# Fitting a nanobody to SdhE

How can a binder cover nonpolar patches on a helical surface while accommodating the charged side chains and exposed backbone around them? That is the problem posed by this site on SdhE, an FAD assembly factor from Alcanivoracaceae. All structures and binding effects here are computed, not measured, and may be mistaken.

Target sequence: MSLADLKRRYRWQCRRGASEVEVVLYGYLDHHFEQDSEANRALFPKLLECADVDMLEWFTARSEPQDLELRAYVRHILGLVSTPS

Starting nanobody: QVQLQESGGGLVQPGGSLRLSCAASGDFSSINLVGWYRQAPGHQRELVAVKLGKYSIHYTESVKGRFTISRDNARKMVYLQMNSLKPEDTAVYYCNARRLIISEERFGSDDYWGQGTQVTVSS

The two are predicted to dock like this:
């Protein structure tokens, strides 16, 4: 499956109903996903399986994942998407 | 510290347009998330639009295609262009700025709010 095909599939899964979660997920997927490492791209489906309430806390920096690999990935994503223009 | 002051609210007829401005003072360059929220009487404050970093913009469904958030770093301004206004858009609109801190020493956020500006869309 091409990166373009994966990106389209994942884009459907980014529809969560919480704008604060979606702005982060779409921001990463649309602008950073294709140029990220293969190892990081492989974590995206794992992140998408997480509960919206947990991601809301993580993406607003109110808590972090307990899983250390996911914690590093969340910090990585936030660093990429939160760079001011 | 960042201080926010909204302006540009007022009374407008249905179908009309308004442009809200939010003037920031203080350390605006470190702000990575800006947004607009609104609160109508008897309702909870709701997100209208958010802009994260350079590229990511999201709108609540009821305003998509009608409202546009933008940010001018040189002027330290956040804008909300509101077109095709409807009576249900009547609310106090609040500017929000958030500094997300992602470091080994701190994972957290600083959150700043303006005082609000009234938008009234007459029926």
């Amino acid at each position: 499956m091409s990166l373009a095909d994966l990106k389209r599939r994942y884009r459907w899964q980014c529809r969560r109903g919480a704008s604060e979660v979606e702005v982060v997920l779409y921001g990463y997927l649309d602008h950073h996903f294709e140029q990220d490492s293969e190892a990081n791209r492989a974590l995206f489906p794992k992140l998408l399986e997480c509960a919206d309430v947990d991601m809301l806390e993580w993406f607003t920096a109110r808590s972090e994942p307990q899983d250390l690999e996911l914690r590093a990935y969340v910090r990585h994503i936030l660093g990429l998407v939160s760079t001011p223009s | 510290q960042v201080q926010l002051q909204e302006s540009g609210g007022g009374l407008v007829q249905p179908g009309g347009s308004l442009r809200l401005s939010c003037a920031a003072s203080g350390d605006f360059s470190s702000i990575n998330l800006v947004g607009w929220y609104r609160q109508a009487p008897g309702h909870q404050r709701e997100l209208v639009a958010v802009k994260l970093g350079k590229y990511s913009i999201h709108y609540t469904e009821s305003v998509k295609g009608r409202f546009t958030i933008s940010r001018d770093n040189a002027r330290k301004m956040v804008y909300l262009q509101m077109n095709s206004l409807k009576p249900e858009d009547t609310a106090v609109y609040y500017c929000n700025a958030r500094r997300l801190i992602i470091s080994e020493e701190r994972f957290g956020s600083d959150d700043y709010w303006g005082q609000g500006t009234q938008v009234t869309v007459s029926s």

Numbering runs sequentially along each chain, without an antibody scheme. Every change is made in the binder, on the current lead, which at first is the starting nanobody.

## 1. Positions 55, 59, 103 and 107

This mutant puts proline in place of Tyr55 (CDR2), phenylalanine in place of Tyr59 (CDR2), threonine in place of Ser103 (CDR3) and lysine in place of Phe107 (CDR3). Tyr55 rests on the target's His31, Tyr59 has no steady partner, and Ser103's backbone hydrogen-bonds to the target's Arg75. Phe107 lies against SdhE's Ala61, Ser63, Glu64, Arg75 and Leu78. Good or bad for binding?

Very bad, by prediction, and no reliable pose emerges. Trading a well-surrounded ring for a charge may be costly, but any of the changes could contribute.

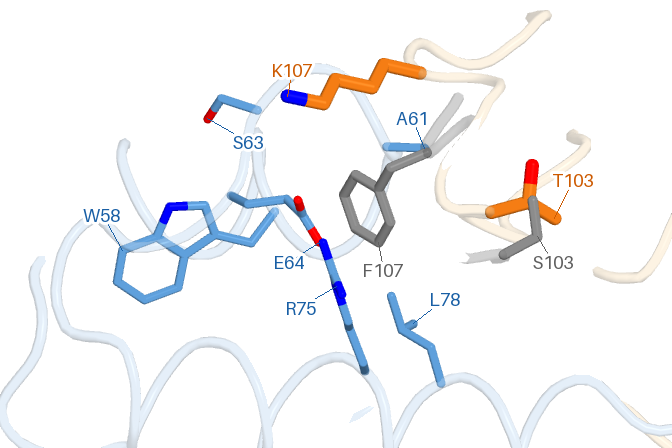
Lysine in place of Phe107 and threonine in place of Ser103 near the target's Glu64, Arg75 and Leu78, with old side chains gray, new ones orange and target residues blue. These views use one predicted model apiece and draw its polar contacts as dashes; some don't hold up in repeat predictions, and the text doesn't count them.

## 2. Positions 51, 53, 102 and 107

Asparagine replaces Lys51 and histidine replaces Gly53, both CDR2 residues that graze the target's C-terminal tail. In CDR3, asparagine replaces Ile102, which touches the target's Arg75 and Leu78, and isoleucine replaces Phe107. What verdict would you give?

Strongly unfavourable: predicted binding falls, and the pose is uncertain. Both CDR3 changes remove nonpolar surface near the target's Leu78, a plausible but unisolated cause.

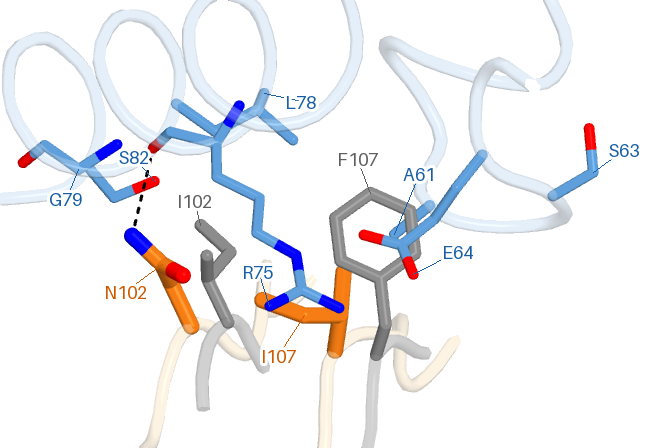
Isoleucine in place of Phe107 and asparagine in place of Ile102, near the target's Arg75 and Leu78.

## 3. Position 108

Histidine goes in place of CDR3's Gly108, which brushes the target's Ala61. Does the binder attach better than before?

No, about as before in the prediction, so the lead stands. Histidine also only brushes Ala61, suggesting there is room here but little to grip.

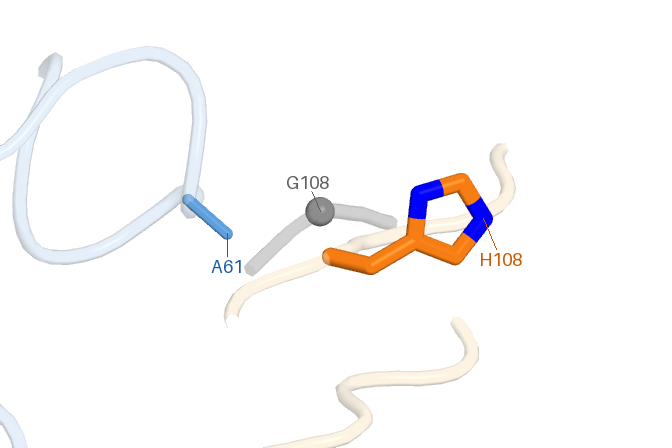
Histidine in place of Gly108, beside the target's Ala61.

## 4. Positions 29, 55, 58 and 100

Glycine replaces Ser29 (CDR1), which skims the target's Pro84, and leucine replaces Tyr55, beside the target's His31. Phenylalanine replaces His58 (CDR2), which hydrogen-bonds to SdhE's Glu22 and touches its Val23 and Tyr26. Isoleucine replaces Leu100 (CDR3), which meets the target's Thr60. Good or bad for binding?

Neither, as modelled, and nothing is kept. Leu55 still meets His31, while Phe58 keeps the packing without the hydrogen bond. The binder's Asp111 gains a salt bridge to the target's Arg62, so gains and losses may cancel.

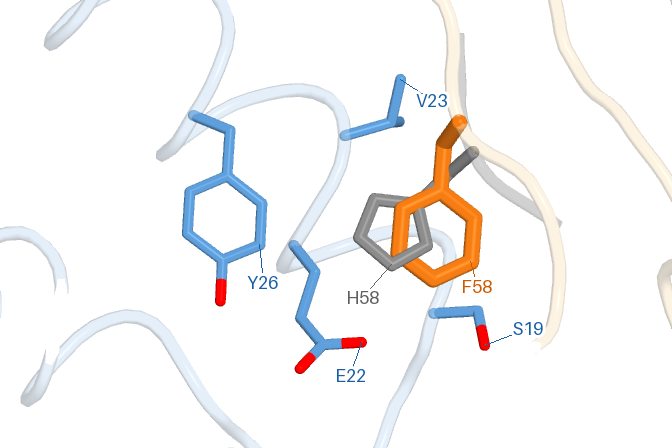
Phenylalanine in place of His58, with the target's Glu22, Val23 and Tyr26.

## 5. Positions 50 and 100

Isoleucine goes in place of both Val50 (CDR2), which sits on the target's Val23, and Leu100, next to the target's Thr60. What is your verdict?

Favourable: predicted binding rises, and this mutant becomes the current lead. Ile50 stays on Val23, while Ile100 only grazes the target's Ala61 and Ser82. The contacts do not explain the gain, and neither change can claim it alone.

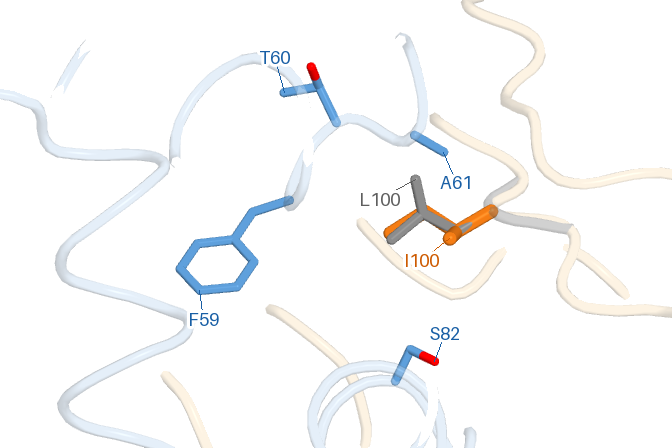
Isoleucine in place of Leu100, near the target's Thr60, Ala61 and Ser82.

## 6. Positions 50 and 56

Threonine replaces Ile50, on the target's Val23. Glycine replaces Ser56 (CDR2), now in light contact with the target's Val23 and Gly27. Does this mutant attach better?

No, it is expected to attach less well. Thr50 still reaches Val23, but its hydroxyl probably suits that nonpolar neighbour poorly. Glycine may also loosen the loop.

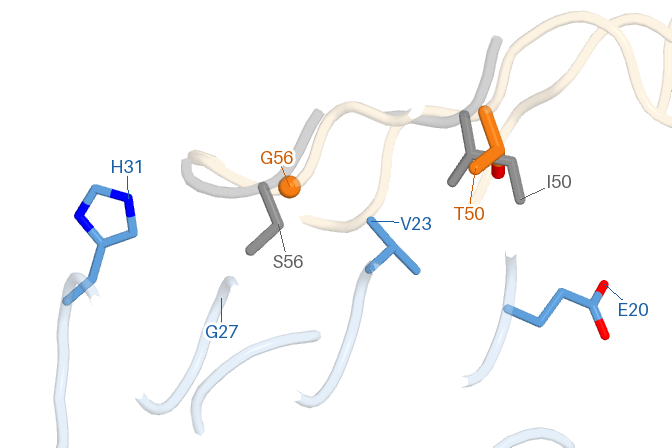
Threonine in place of Ile50 and glycine in place of Ser56, near the target's Val23 and Gly27.

## 7. Position 58

Arginine goes in place of His58, which touches the target's Ser19 and Val23 and hydrogen-bonds to its Glu22. Good or bad for binding?

Good, the prediction says, and this is the new lead. Arg58 forms a salt bridge with Glu22 and lies along the target's Val23 and Tyr26. Charge pairing and packing apparently outweigh repulsion from the target's nearby Arg11.

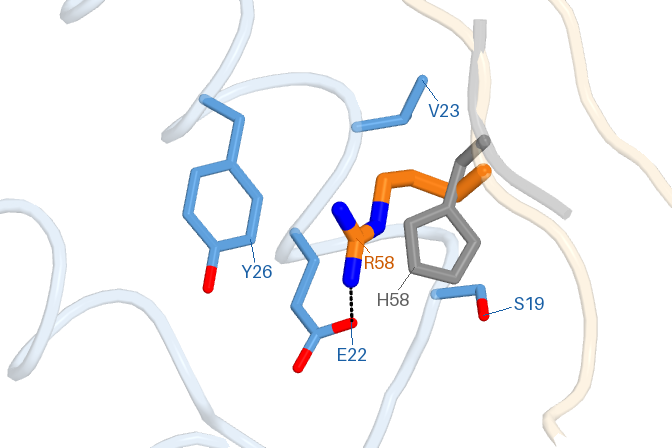
Arginine in place of His58, with the target's Glu22, Val23 and Tyr26.

## 8. Positions 55 and 107

Glutamate replaces Tyr55, against the target's His31, and proline replaces Phe107, whose partners include the target's Arg75 and Leu78. How would you judge this pair?

Very unfavourable: computed binding drops sharply. Glu55 gains a hydrogen bond to His31, but Pro107 keeps only the target's Ala61 and Glu64. The binder's Ile102 and Ser103 also lose their hold on Arg75, suggesting that the aromatic ring supports the wider loop.

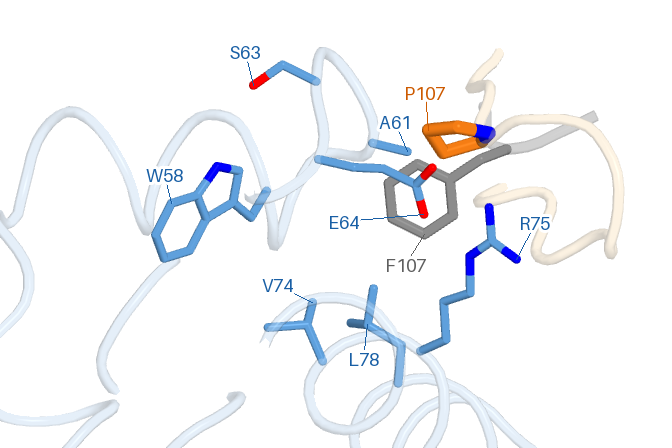
Proline in place of Phe107, with the target's Ala61, Glu64, Arg75 and Leu78.

## 9. Positions 98, 100, 108 and 109

Within CDR3, leucine replaces Arg98, tyrosine replaces Ile100 and aspartate replaces Gly108; the old residues graze the target's Thr60, Ser82 and Ala61, respectively. Alanine replaces Ser109, which hydrogen-bonds to the backbone of the target's Thr60. Is attachment better than before?

Yes, it is predicted to improve, and all four changes enter the lead. Ala109 gives up the hydrogen bond, but Tyr100 bonds to the backbone of SdhE's Phe59 and packs against its Ala61, Leu78 and Ser82. The binder's Phe107 now also reaches the target's Trp58 and Val74. Tyrosine's ring and hydroxyl offer a likely explanation, though the change is never tested alone.

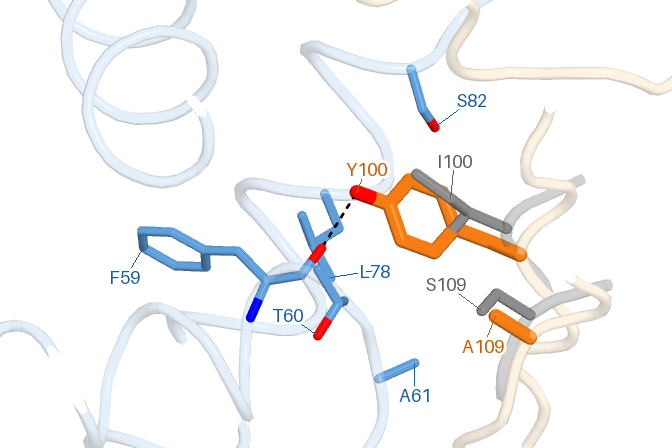
Tyrosine in place of Ile100 and alanine in place of Ser109, near the target's Phe59, Thr60, Leu78 and Ser82.

## 10. Position 109

Aspartate goes in place of Ala109, which lightly touches the target's Thr60 and Ala61. Good or bad for binding?

Very bad, as computed, despite a new salt bridge to the target's Arg62. The contacts do not account for this. Perhaps stripping water from the carboxylate, or placing it next to the binder's Asp108, costs more than the bridge repays.

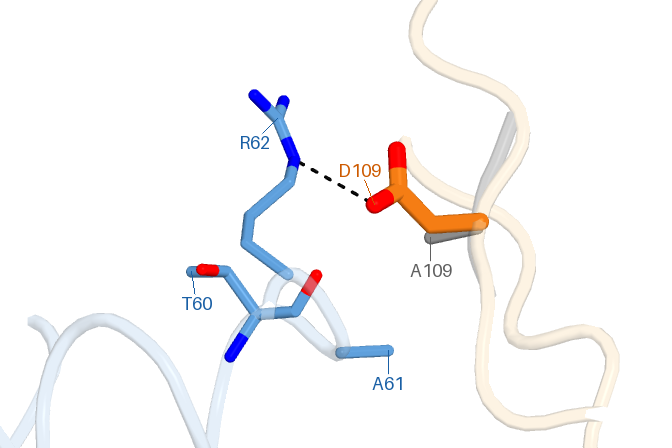
Aspartate in place of Ala109, with the target's Thr60, Ala61 and Arg62.

## 11. Positions 52, 59, 107 and 109

Tryptophan replaces Leu52 (CDR2), which nestles against the target's Val23, Val24, Val81 and Ser82. Threonine replaces Tyr59, which skims the target's Ser19. Glutamine replaces both Phe107, in its broad patch, and Ala109, near the target's Thr60. What verdict fits?

Strongly unfavourable: predicted binding goes down, with no trustworthy pose. Crowding at 52 and loss of the ring at 107 are both plausible causes.

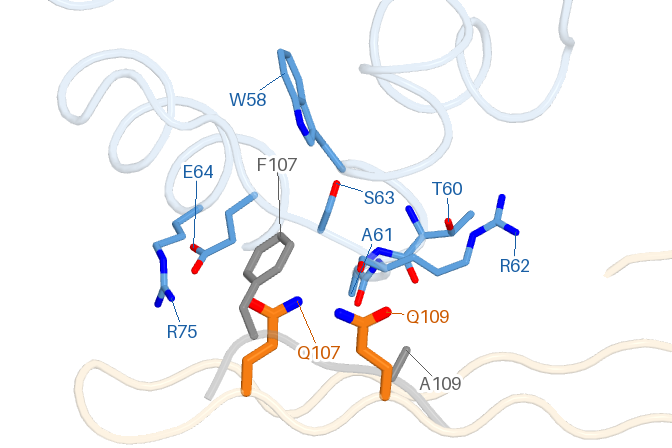
Glutamine in place of Phe107 and Ala109, laid onto the earlier design's pose near the target's Trp58, Thr60 and Arg75.

## 12. Positions 53 and 107

Threonine replaces Gly53, which skirts the target's tail, and glutamine replaces Phe107, whose contacts include the target's Trp58, Val74 and Leu78. Does the binder attach better?

No, far less well in the model. Gln107 hydrogen-bonds to Trp58's backbone but retains packing only with the target's Glu64 and Leu78. The binder's Leu52 also loses the target's Val24 and Ser82, so Thr53 may be disturbing CDR2 as well.

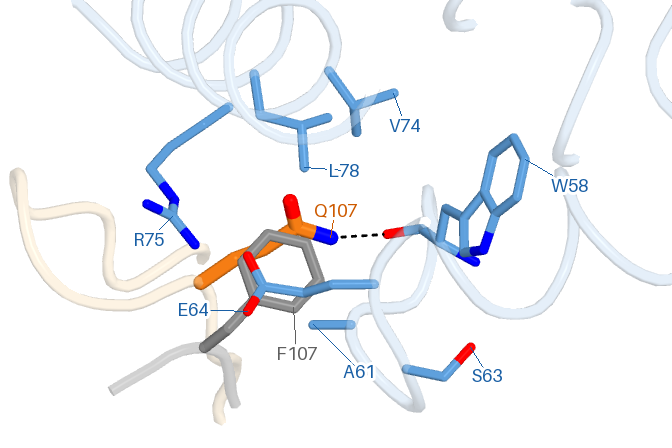
Glutamine in place of Phe107, with the target's Trp58, Glu64 and Leu78.

## 13. Position 106

Histidine goes in place of CDR3's Arg106, which just reaches the target's Arg75. Good or bad for binding?

Neither, by prediction, and the lead keeps arginine. Histidine makes the same faint contact, so this side chain probably contributes little.

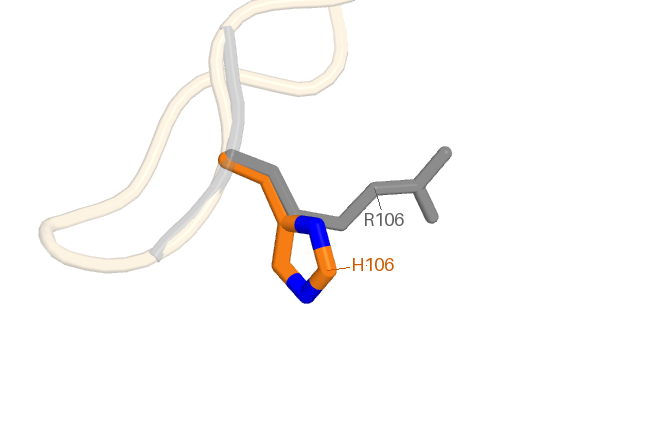
Histidine in place of Arg106, with no target residue close enough to draw.

## 14. Positions 50 and 59

Glutamine replaces Ile50, now against the target's Glu20 and Val23, and arginine replaces Tyr59, near the target's Ser19. What is your verdict?

Very unfavourable: expected binding falls steeply. Gln50 loses Val23, Arg59 adds no firm contact, and the binder's Arg58 loses its salt bridge to the target's Glu22. A polar residue at 50 again looks suspect, though Arg59 may share the blame.

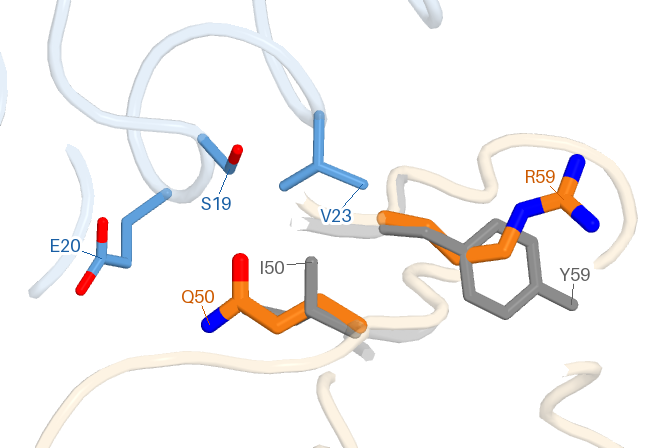
Glutamine in place of Ile50 and arginine in place of Tyr59, near the target's Ser19, Glu20 and Val23.

## 15. Position 50

Valine returns in place of Ile50, which contacts the target's Glu20 and Val23. Does this improve attachment?

No, it is predicted to stay about level, and isoleucine remains. Val50 touches the target's Ser19 and Val23. Either branched, nonpolar residue seems adequate, which cautions against crediting Ile50 alone for mutant 5.

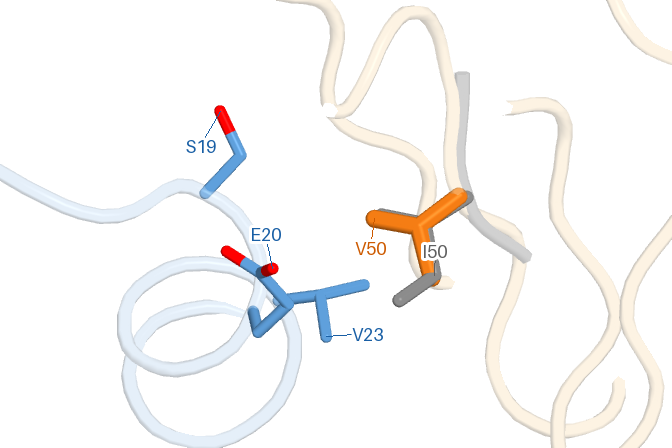
Valine in place of Ile50, with the target's Ser19, Glu20 and Val23.

## 16. Positions 50 and 104

Phenylalanine replaces Ile50, on the target's Glu20 and Val23, and alanine replaces CDR3's Glu104, which grazes the target's Arg75. Good or bad for binding?

Very bad, the model indicates. Phe50 keeps both partners, but the binder's framework Tyr37 loses its hydrogen bond to Glu20, and Phe107 loses the target's Val74. The ring may be too bulky, although removing a negative charge near Arg75 could also matter.

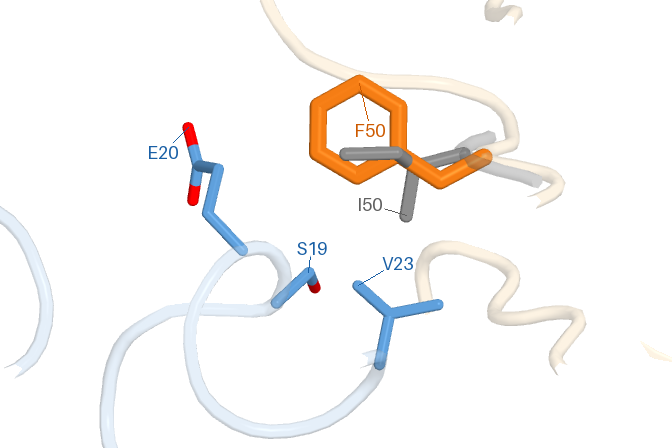
Phenylalanine in place of Ile50, with the target's Ser19, Glu20 and Val23.

## What SdhE wants from a binder

Mutant 9 is best overall, with a confidently modelled interface and predicted binding far above the start. It differs from the start at Ile50, Arg58, Leu98, Tyr100, Asp108 and Ala109.

Final nanobody: QVQLQESGGGLVQPGGSLRLSCAASGDFSSINLVGWYRQAPGHQRELVAIKLGKYSIRYTESVKGRFTISRDNARKMVYLQMNSLKPEDTAVYYCNALRYIISEERFDADDYWGQGTQVTVSS

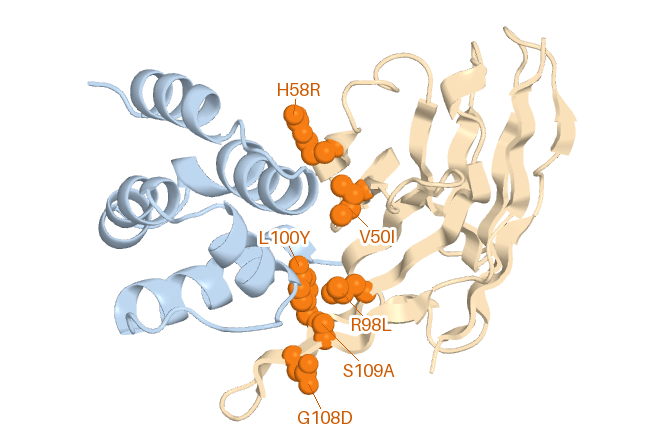
The final complex, with the target pale blue, the binder pale orange and side chains that differ from the start as orange spheres.

In CDR2, the predictions favour isoleucine or valine at 50 against the target's Val23, and arginine at 58 to pair with its Glu22. Leu52 covers neighbouring valines on the target, while the backbone of the binder's Lys54 bonds to the target's tail.

In CDR3, they favour phenylalanine at 107, against the patch containing SdhE's Trp58, Val74 and Leu78. Every mutant lacking it fares far worse, though each carries other changes. The favoured loop also has tyrosine at 100, combining packing with a bond to the target's backbone, and a small, uncharged residue at 109. Positions 106 and 108 appear more tolerant.

The predictions argue against aspartate at 109 and, less directly, against polar or bulky residues at 50 and side chains at Gly53. On this surface, a new hydrogen bond or salt bridge does not by itself promise better predicted binding, especially when nonpolar packing is lost with it.